Biochemist: The target is a bacterial protein containing a PadR transcription regulator N-terminal domain: MNKEMLKGTIDLLILSVLKEEDNYGYQISKNITDKSDETFEIQEATLYLALKRLEKQGCIEAYWGEKTHGGKRKYYHIMDQGIKQLDGMKRDFQSLSEVVQRFM

The starting nanobody is: QVQLVESGGGLVQPGGSLRLSCAASGFTFKDYAMTWVRQAPGKGPEWIATIFPSGSTDYADSTKGRFTISRDNAKNTLYLQMTSLKPEDTALYYCARGGPRRRTPLHFDYRGPGTQVTVSS

How does it sit, numbering each chain sequentially?

Structural biologist: The structures and binding outcomes here are all computed, not measured. The nanobody lies against the target's strands and neighboring loops. CDR1 touches target Y63 and W64, CDR2 covers target E61, Y63, H77 and M79, and CDR3 arginines reach target E21 and E66.

Biochemist: What does R101→G do in the binder's CDR3?

Structural biologist: R101 forms a salt bridge with target E66 and rests on target Y75. The mutation is predicted to improve binding and enters the working design. Glycine only grazes target D22, but the pose shifts: binder H107 meets target Y63 and Y75, and binder Y32 hydrogen-bonds to target K72. These gains may outweigh the lost salt bridge and binder R103's lost bonds to target E21.

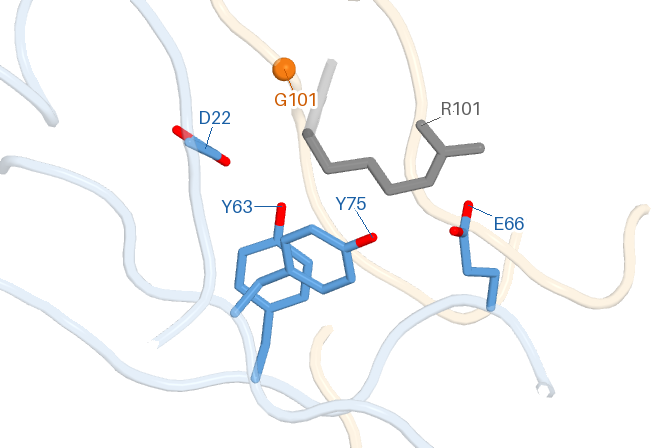
R101→G near target D22, Y63, E66 and Y75, with the old side chain gray, the new orange and target residues blue. Dashes in these pictures mark polar contacts in a single prediction; a bond that most other predictions lack is treated as absent in the text.

Biochemist: And S54→Y in CDR2?

Structural biologist: S54 hydrogen-bonds to target E61. With tyrosine, predicted binding is much weaker, and no reliable pose emerges. A bulky ring probably cannot place its hydroxyl where serine does.

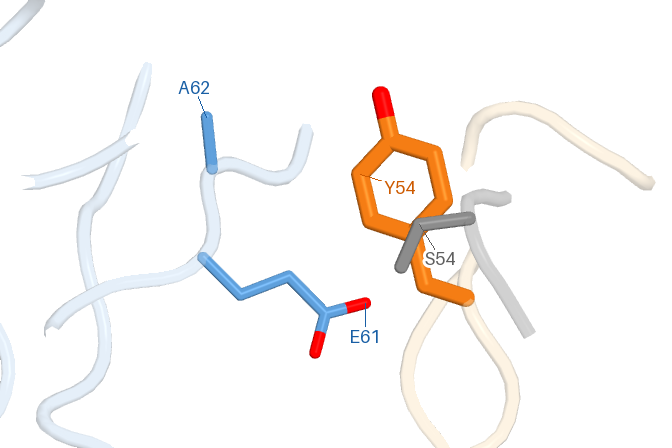
S54→Y beside target E61 and A62.

Biochemist: What about nearby F52→M?

Structural biologist: F52 lies against target E61, Y63, H77 and M79. This mutant scores far below the working design. Methionine keeps those neighbors, though binder Y32 loses its bond to target K72. A flexible chain may support the interface less well than a flat ring.

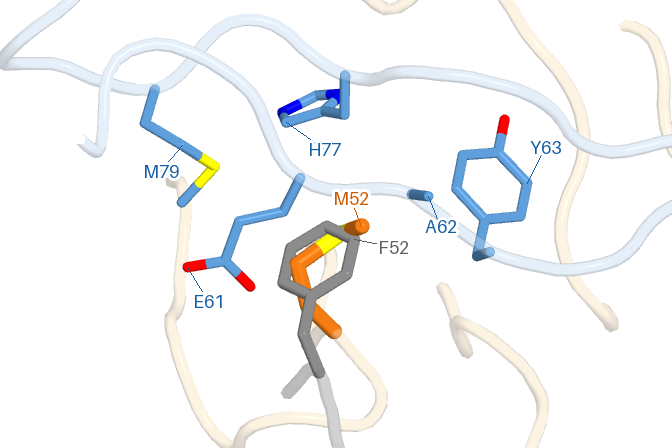
F52→M among target E61, Y63, H77 and M79.

Biochemist: How does P100→I fare in CDR3?

Structural biologist: P100 sits against target Y63 and H77. The mutant is expected to be a weaker binder. Isoleucine only skims target D22 and Y63, suggesting that hydrophobicity cannot replace proline's shape.

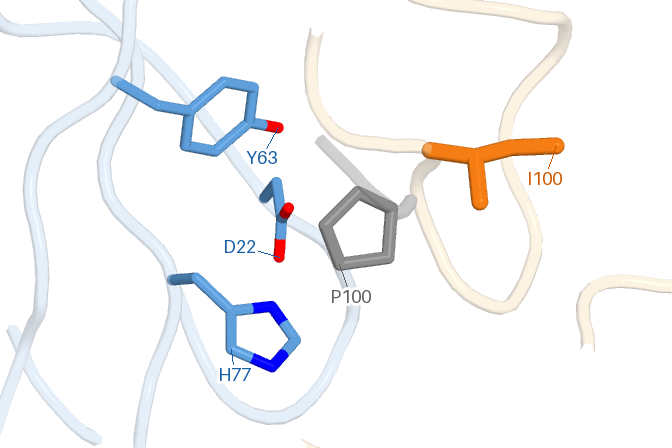
P100→I near target D22, Y63 and H77.

Biochemist: And P100→Y?

Structural biologist: This removes the same proline from target Y63 and H77, and is predicted to impair binding. Tyrosine finds no lasting partner, and in both mutants binder H107 leaves target Y63. Proline's constrained backbone may position the loop.

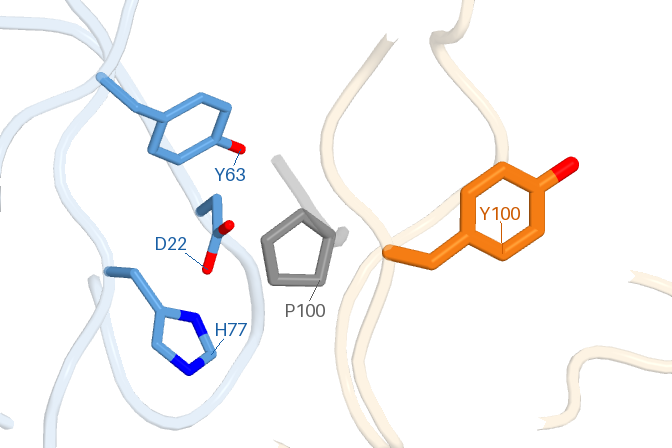
P100→Y near target D22, Y63 and H77.

Biochemist: What happens with G101→H?

Structural biologist: G101 just brushes target D22. Predicted binding is essentially unchanged, so glycine stays. A new backbone hydrogen bond to target D22 perhaps offsets binder H107's lost packing.

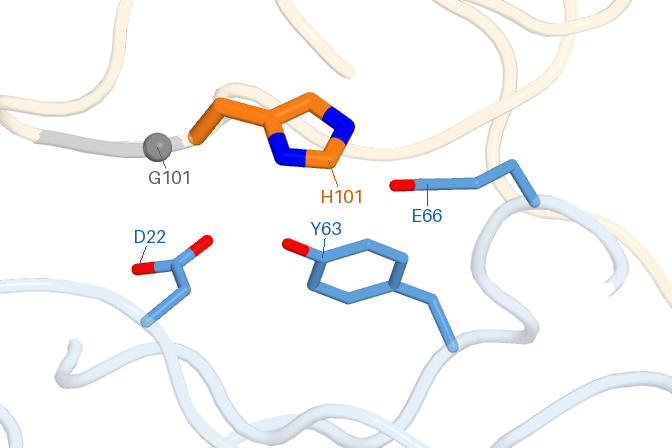
G101→H with target D22, Y63 and E66.

Biochemist: And F52→G?

Structural biologist: F52 spans target E61, Y63, H77 and M79. Predicted binding is far weaker, with no convincing pose, presumably because glycine leaves that surface uncovered.

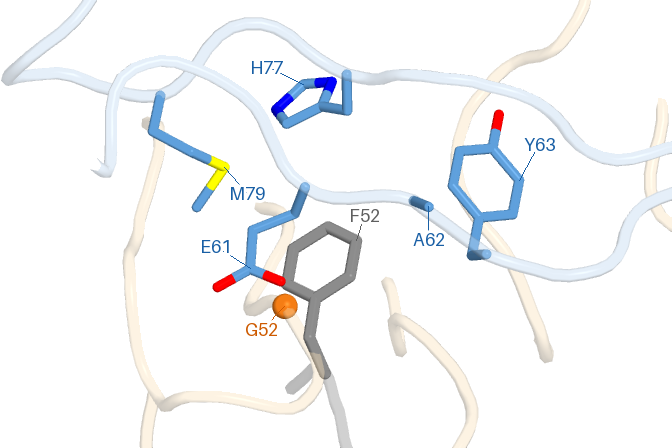
F52→G among target E61, Y63, H77 and M79.

Biochemist: How about H107→S in CDR3?

Structural biologist: H107 leans on target Y63 and Y75. The mutation is predicted to impair binding severely. Serine makes no stable contact, probably being too short to reach those rings, and binder S56 loses its hydrogen bond to target E61.

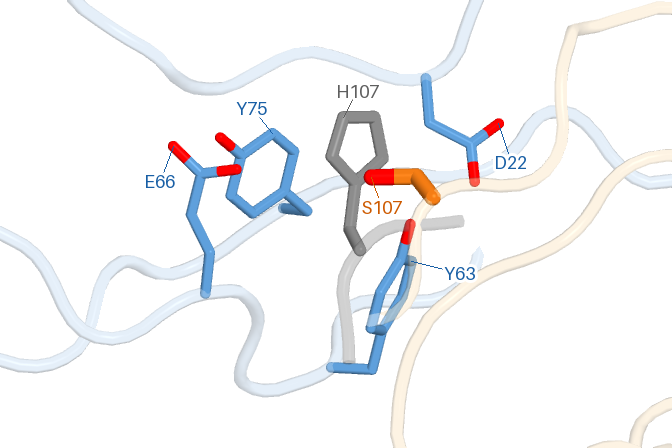
H107→S with target Y63, E66 and Y75.

Biochemist: What about G99→F in that loop?

Structural biologist: G99 lightly touches target Y63. The mutant scores far below the working design and cannot be placed with confidence. The ring may crowd the interface, or the loop may need glycine's flexibility.

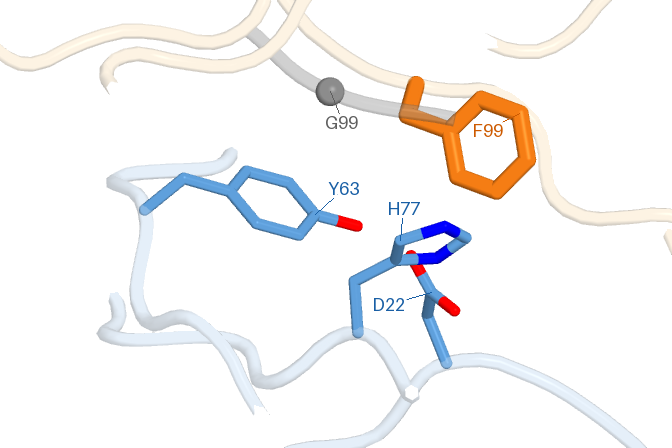
G99→F near target D22, Y63 and H77.

Biochemist: What does D58→L do in CDR2?

Structural biologist: D58 touches and hydrogen-bonds to target H77, but lies near the target's similarly negative D80. With leucine, predicted binding is stronger, and L58 joins the working design. It rests on target M79, plausibly trading repulsion for hydrophobic contact. The pose shifts, pairing binder D31's backbone with that of target W64 and drawing binder H107 off target Y63 and Y75.

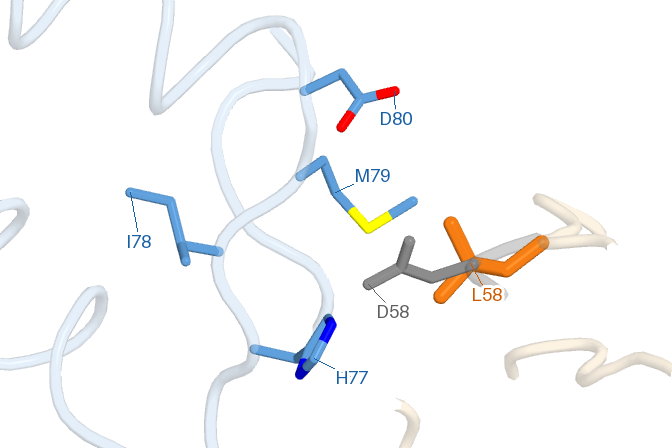
D58→L beside target H77, M79 and D80.

Biochemist: And S56→H in the same loop?

Structural biologist: S56 touches target E61 and hydrogen-bonds to it. This mutant is expected to be a much weaker binder. Histidine keeps both interactions, so local contacts do not explain the result. Its bulk may act indirectly, since binder D31's backbone bond to target W64 disappears.

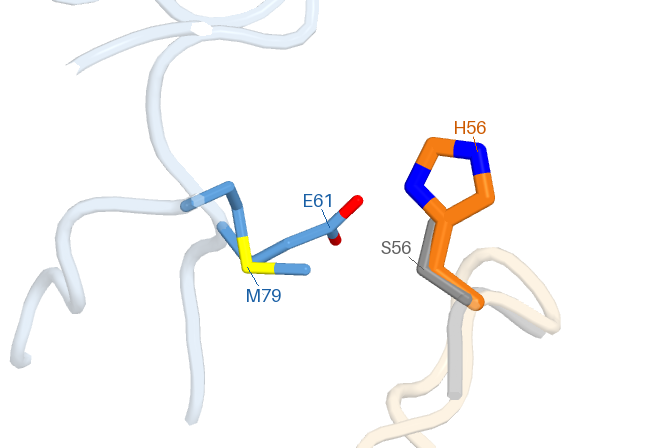
S56→H beside target E61 and M79.

Biochemist: How about L106→E in CDR3?

Structural biologist: L106 rests on target Y63. The mutant's predicted binding is far weaker. In a shifted pose, glutamate scarcely reaches target K67. A charged group is probably a poor substitute for leucine against an aromatic ring.

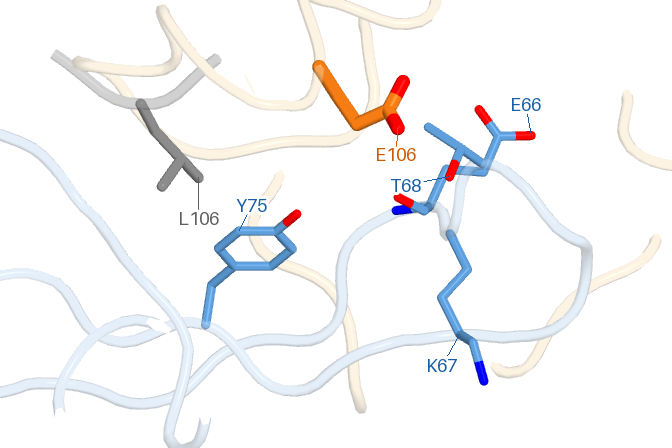
L106→E near target E66, K67 and Y75, with the old binder overlaid on the new pose.

Biochemist: And G99→D?

Structural biologist: Glycine still only grazes target Y63. The mutant scores below the working design. Aspartate contacts target Y63 and hydrogen-bonds to target H77, but approaches the target's negative D22, while binder P100 and L106 lose packing. Like phenylalanine, it may disturb the loop, here with some charge repulsion.

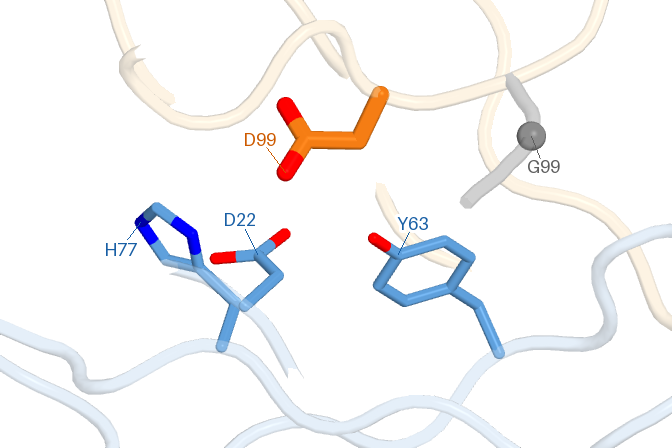
G99→D near target D22, Y63 and H77, with the old binder overlaid on the new pose.

Biochemist: What does F52→R do?

Structural biologist: F52 still covers target E61, Y63, H77 and M79. The mutation is predicted to impair binding. Arginine forms a salt bridge with target D22, touches target Y63 and hydrogen-bonds to target H77, but the pose moves and binder S56 loses target E61. The new polar contacts seem to compensate only partly for the ring.

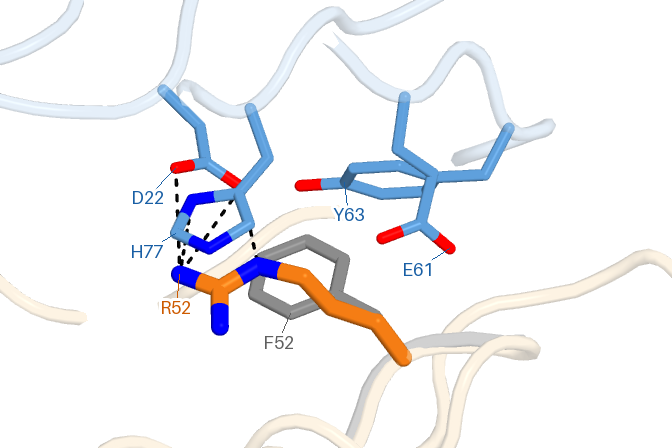
F52→R among target D22, E61, Y63 and H77, with the old binder overlaid on the new pose.

Biochemist: And T104→G in CDR3?

Structural biologist: T104 hardly contacts target H77. This mutant is expected to be a stronger binder and becomes the working design. Glycine merely brushes target E21, so its flexibility probably helps indirectly. In the shifted pose, binder Y32 and H107 hydrogen-bond to target K72 and E66 respectively, and binder P100 meets target H77, although binder D31 releases target W64.

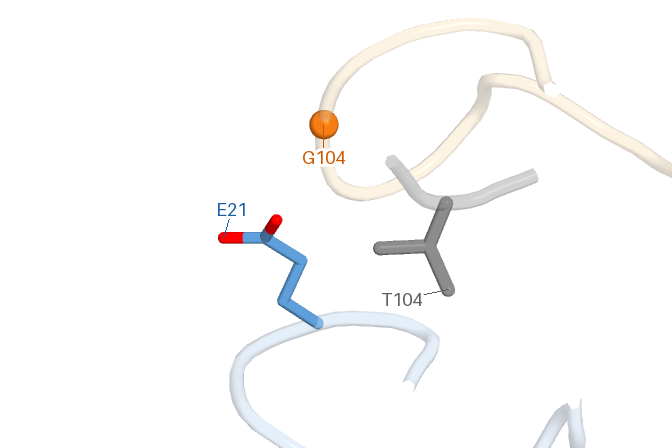
T104→G near target E21, with the old binder overlaid on the new pose.

Biochemist: What about F52→L?

Structural biologist: F52 now touches target E61, Y63 and M79. With leucine, predicted binding is much weaker, and there is no dependable pose. As with methionine, being hydrophobic appears insufficient without the aromatic ring.

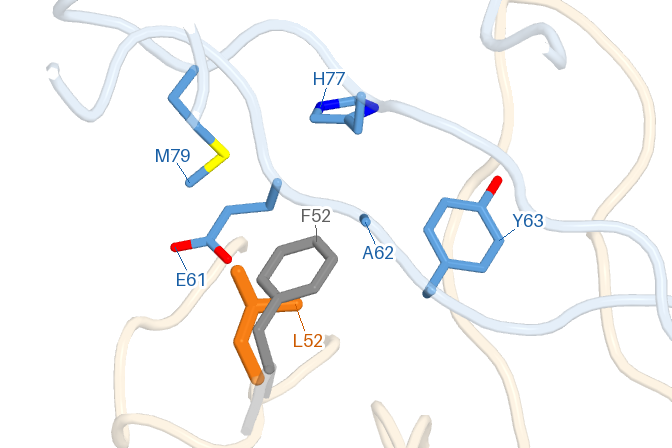
F52→L among target E61, Y63 and M79, with the mutant overlaid on the earlier pose.

Biochemist: And R97→E, at the base of CDR3?

Structural biologist: R97 lies near target K72, another positive charge. The mutant scores far below the working design and yields no trustworthy pose. The contacts do not explain this, though arginine may support the nanobody's own loop.

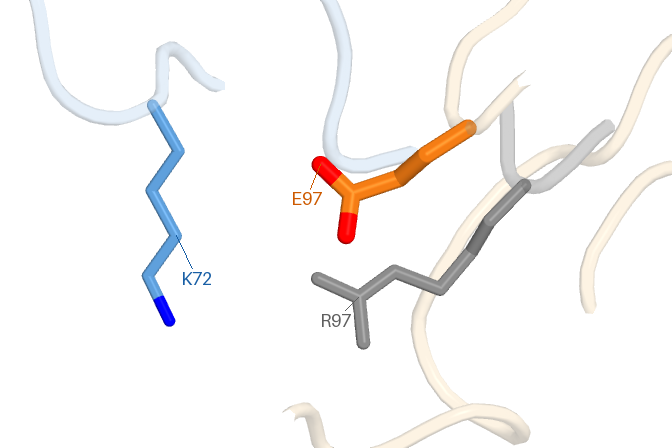
R97→E near target K72.

Biochemist: How does Y110→L fare in CDR3?

Structural biologist: Y110 lies along target K67 and hydrogen-bonds to it. The mutation is predicted to impair binding greatly. Leucine keeps no lasting hold on the target, and the shifted pose loses the hydrogen bonds to target K72 and E66. Tyrosine's ring and hydroxyl probably anchor this edge.

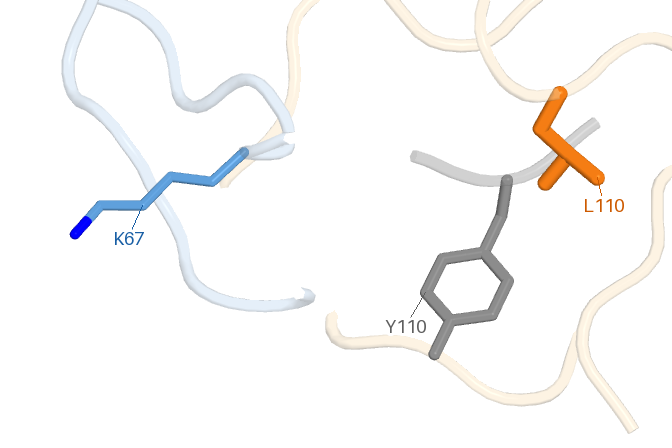
Y110→L beside target K67.

Biochemist: Which design comes out best?

Structural biologist: The one carrying R101→G, D58→L and T104→G scores far above the start, with a confidently predicted interface: QVQLVESGGGLVQPGGSLRLSCAASGFTFKDYAMTWVRQAPGKGPEWIATIFPSGSTLYADSTKGRFTISRDNAKNTLYLQMTSLKPEDTALYYCARGGPGRRGPLHFDYRGPGTQVTVSS

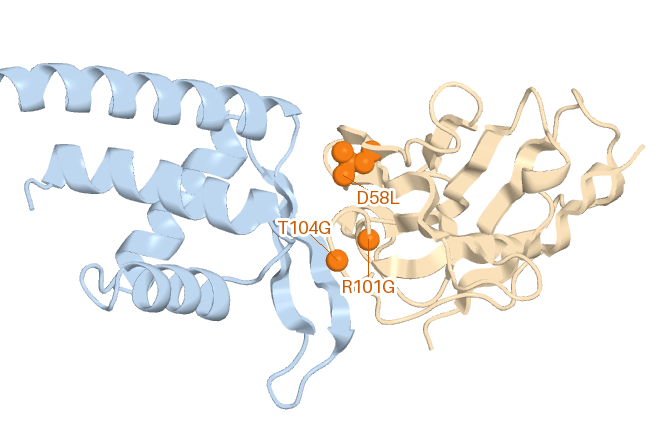
The final complex, with the target pale blue, the binder pale orange and the changed side chains as orange spheres.

Biochemist: What does this target want from a binder?

Structural biologist: In CDR2, the predictions favor aromatic F52 against target Y63 and M79, small serines at 54 and 56 bonding to target E61, and hydrophobic L58 beside target M79. In CDR3, they favor P100 against target Y63 and H77, H107 reaching target E66 and Y75, and Y110 on target K67. They also favor glycine at binder positions 99 and 104, and glycine or histidine over arginine at 101. They disfavor bulky residues at 54, 56 or 99, acidic ones at 58, 97, 99 or 106, and losing the ring at 52.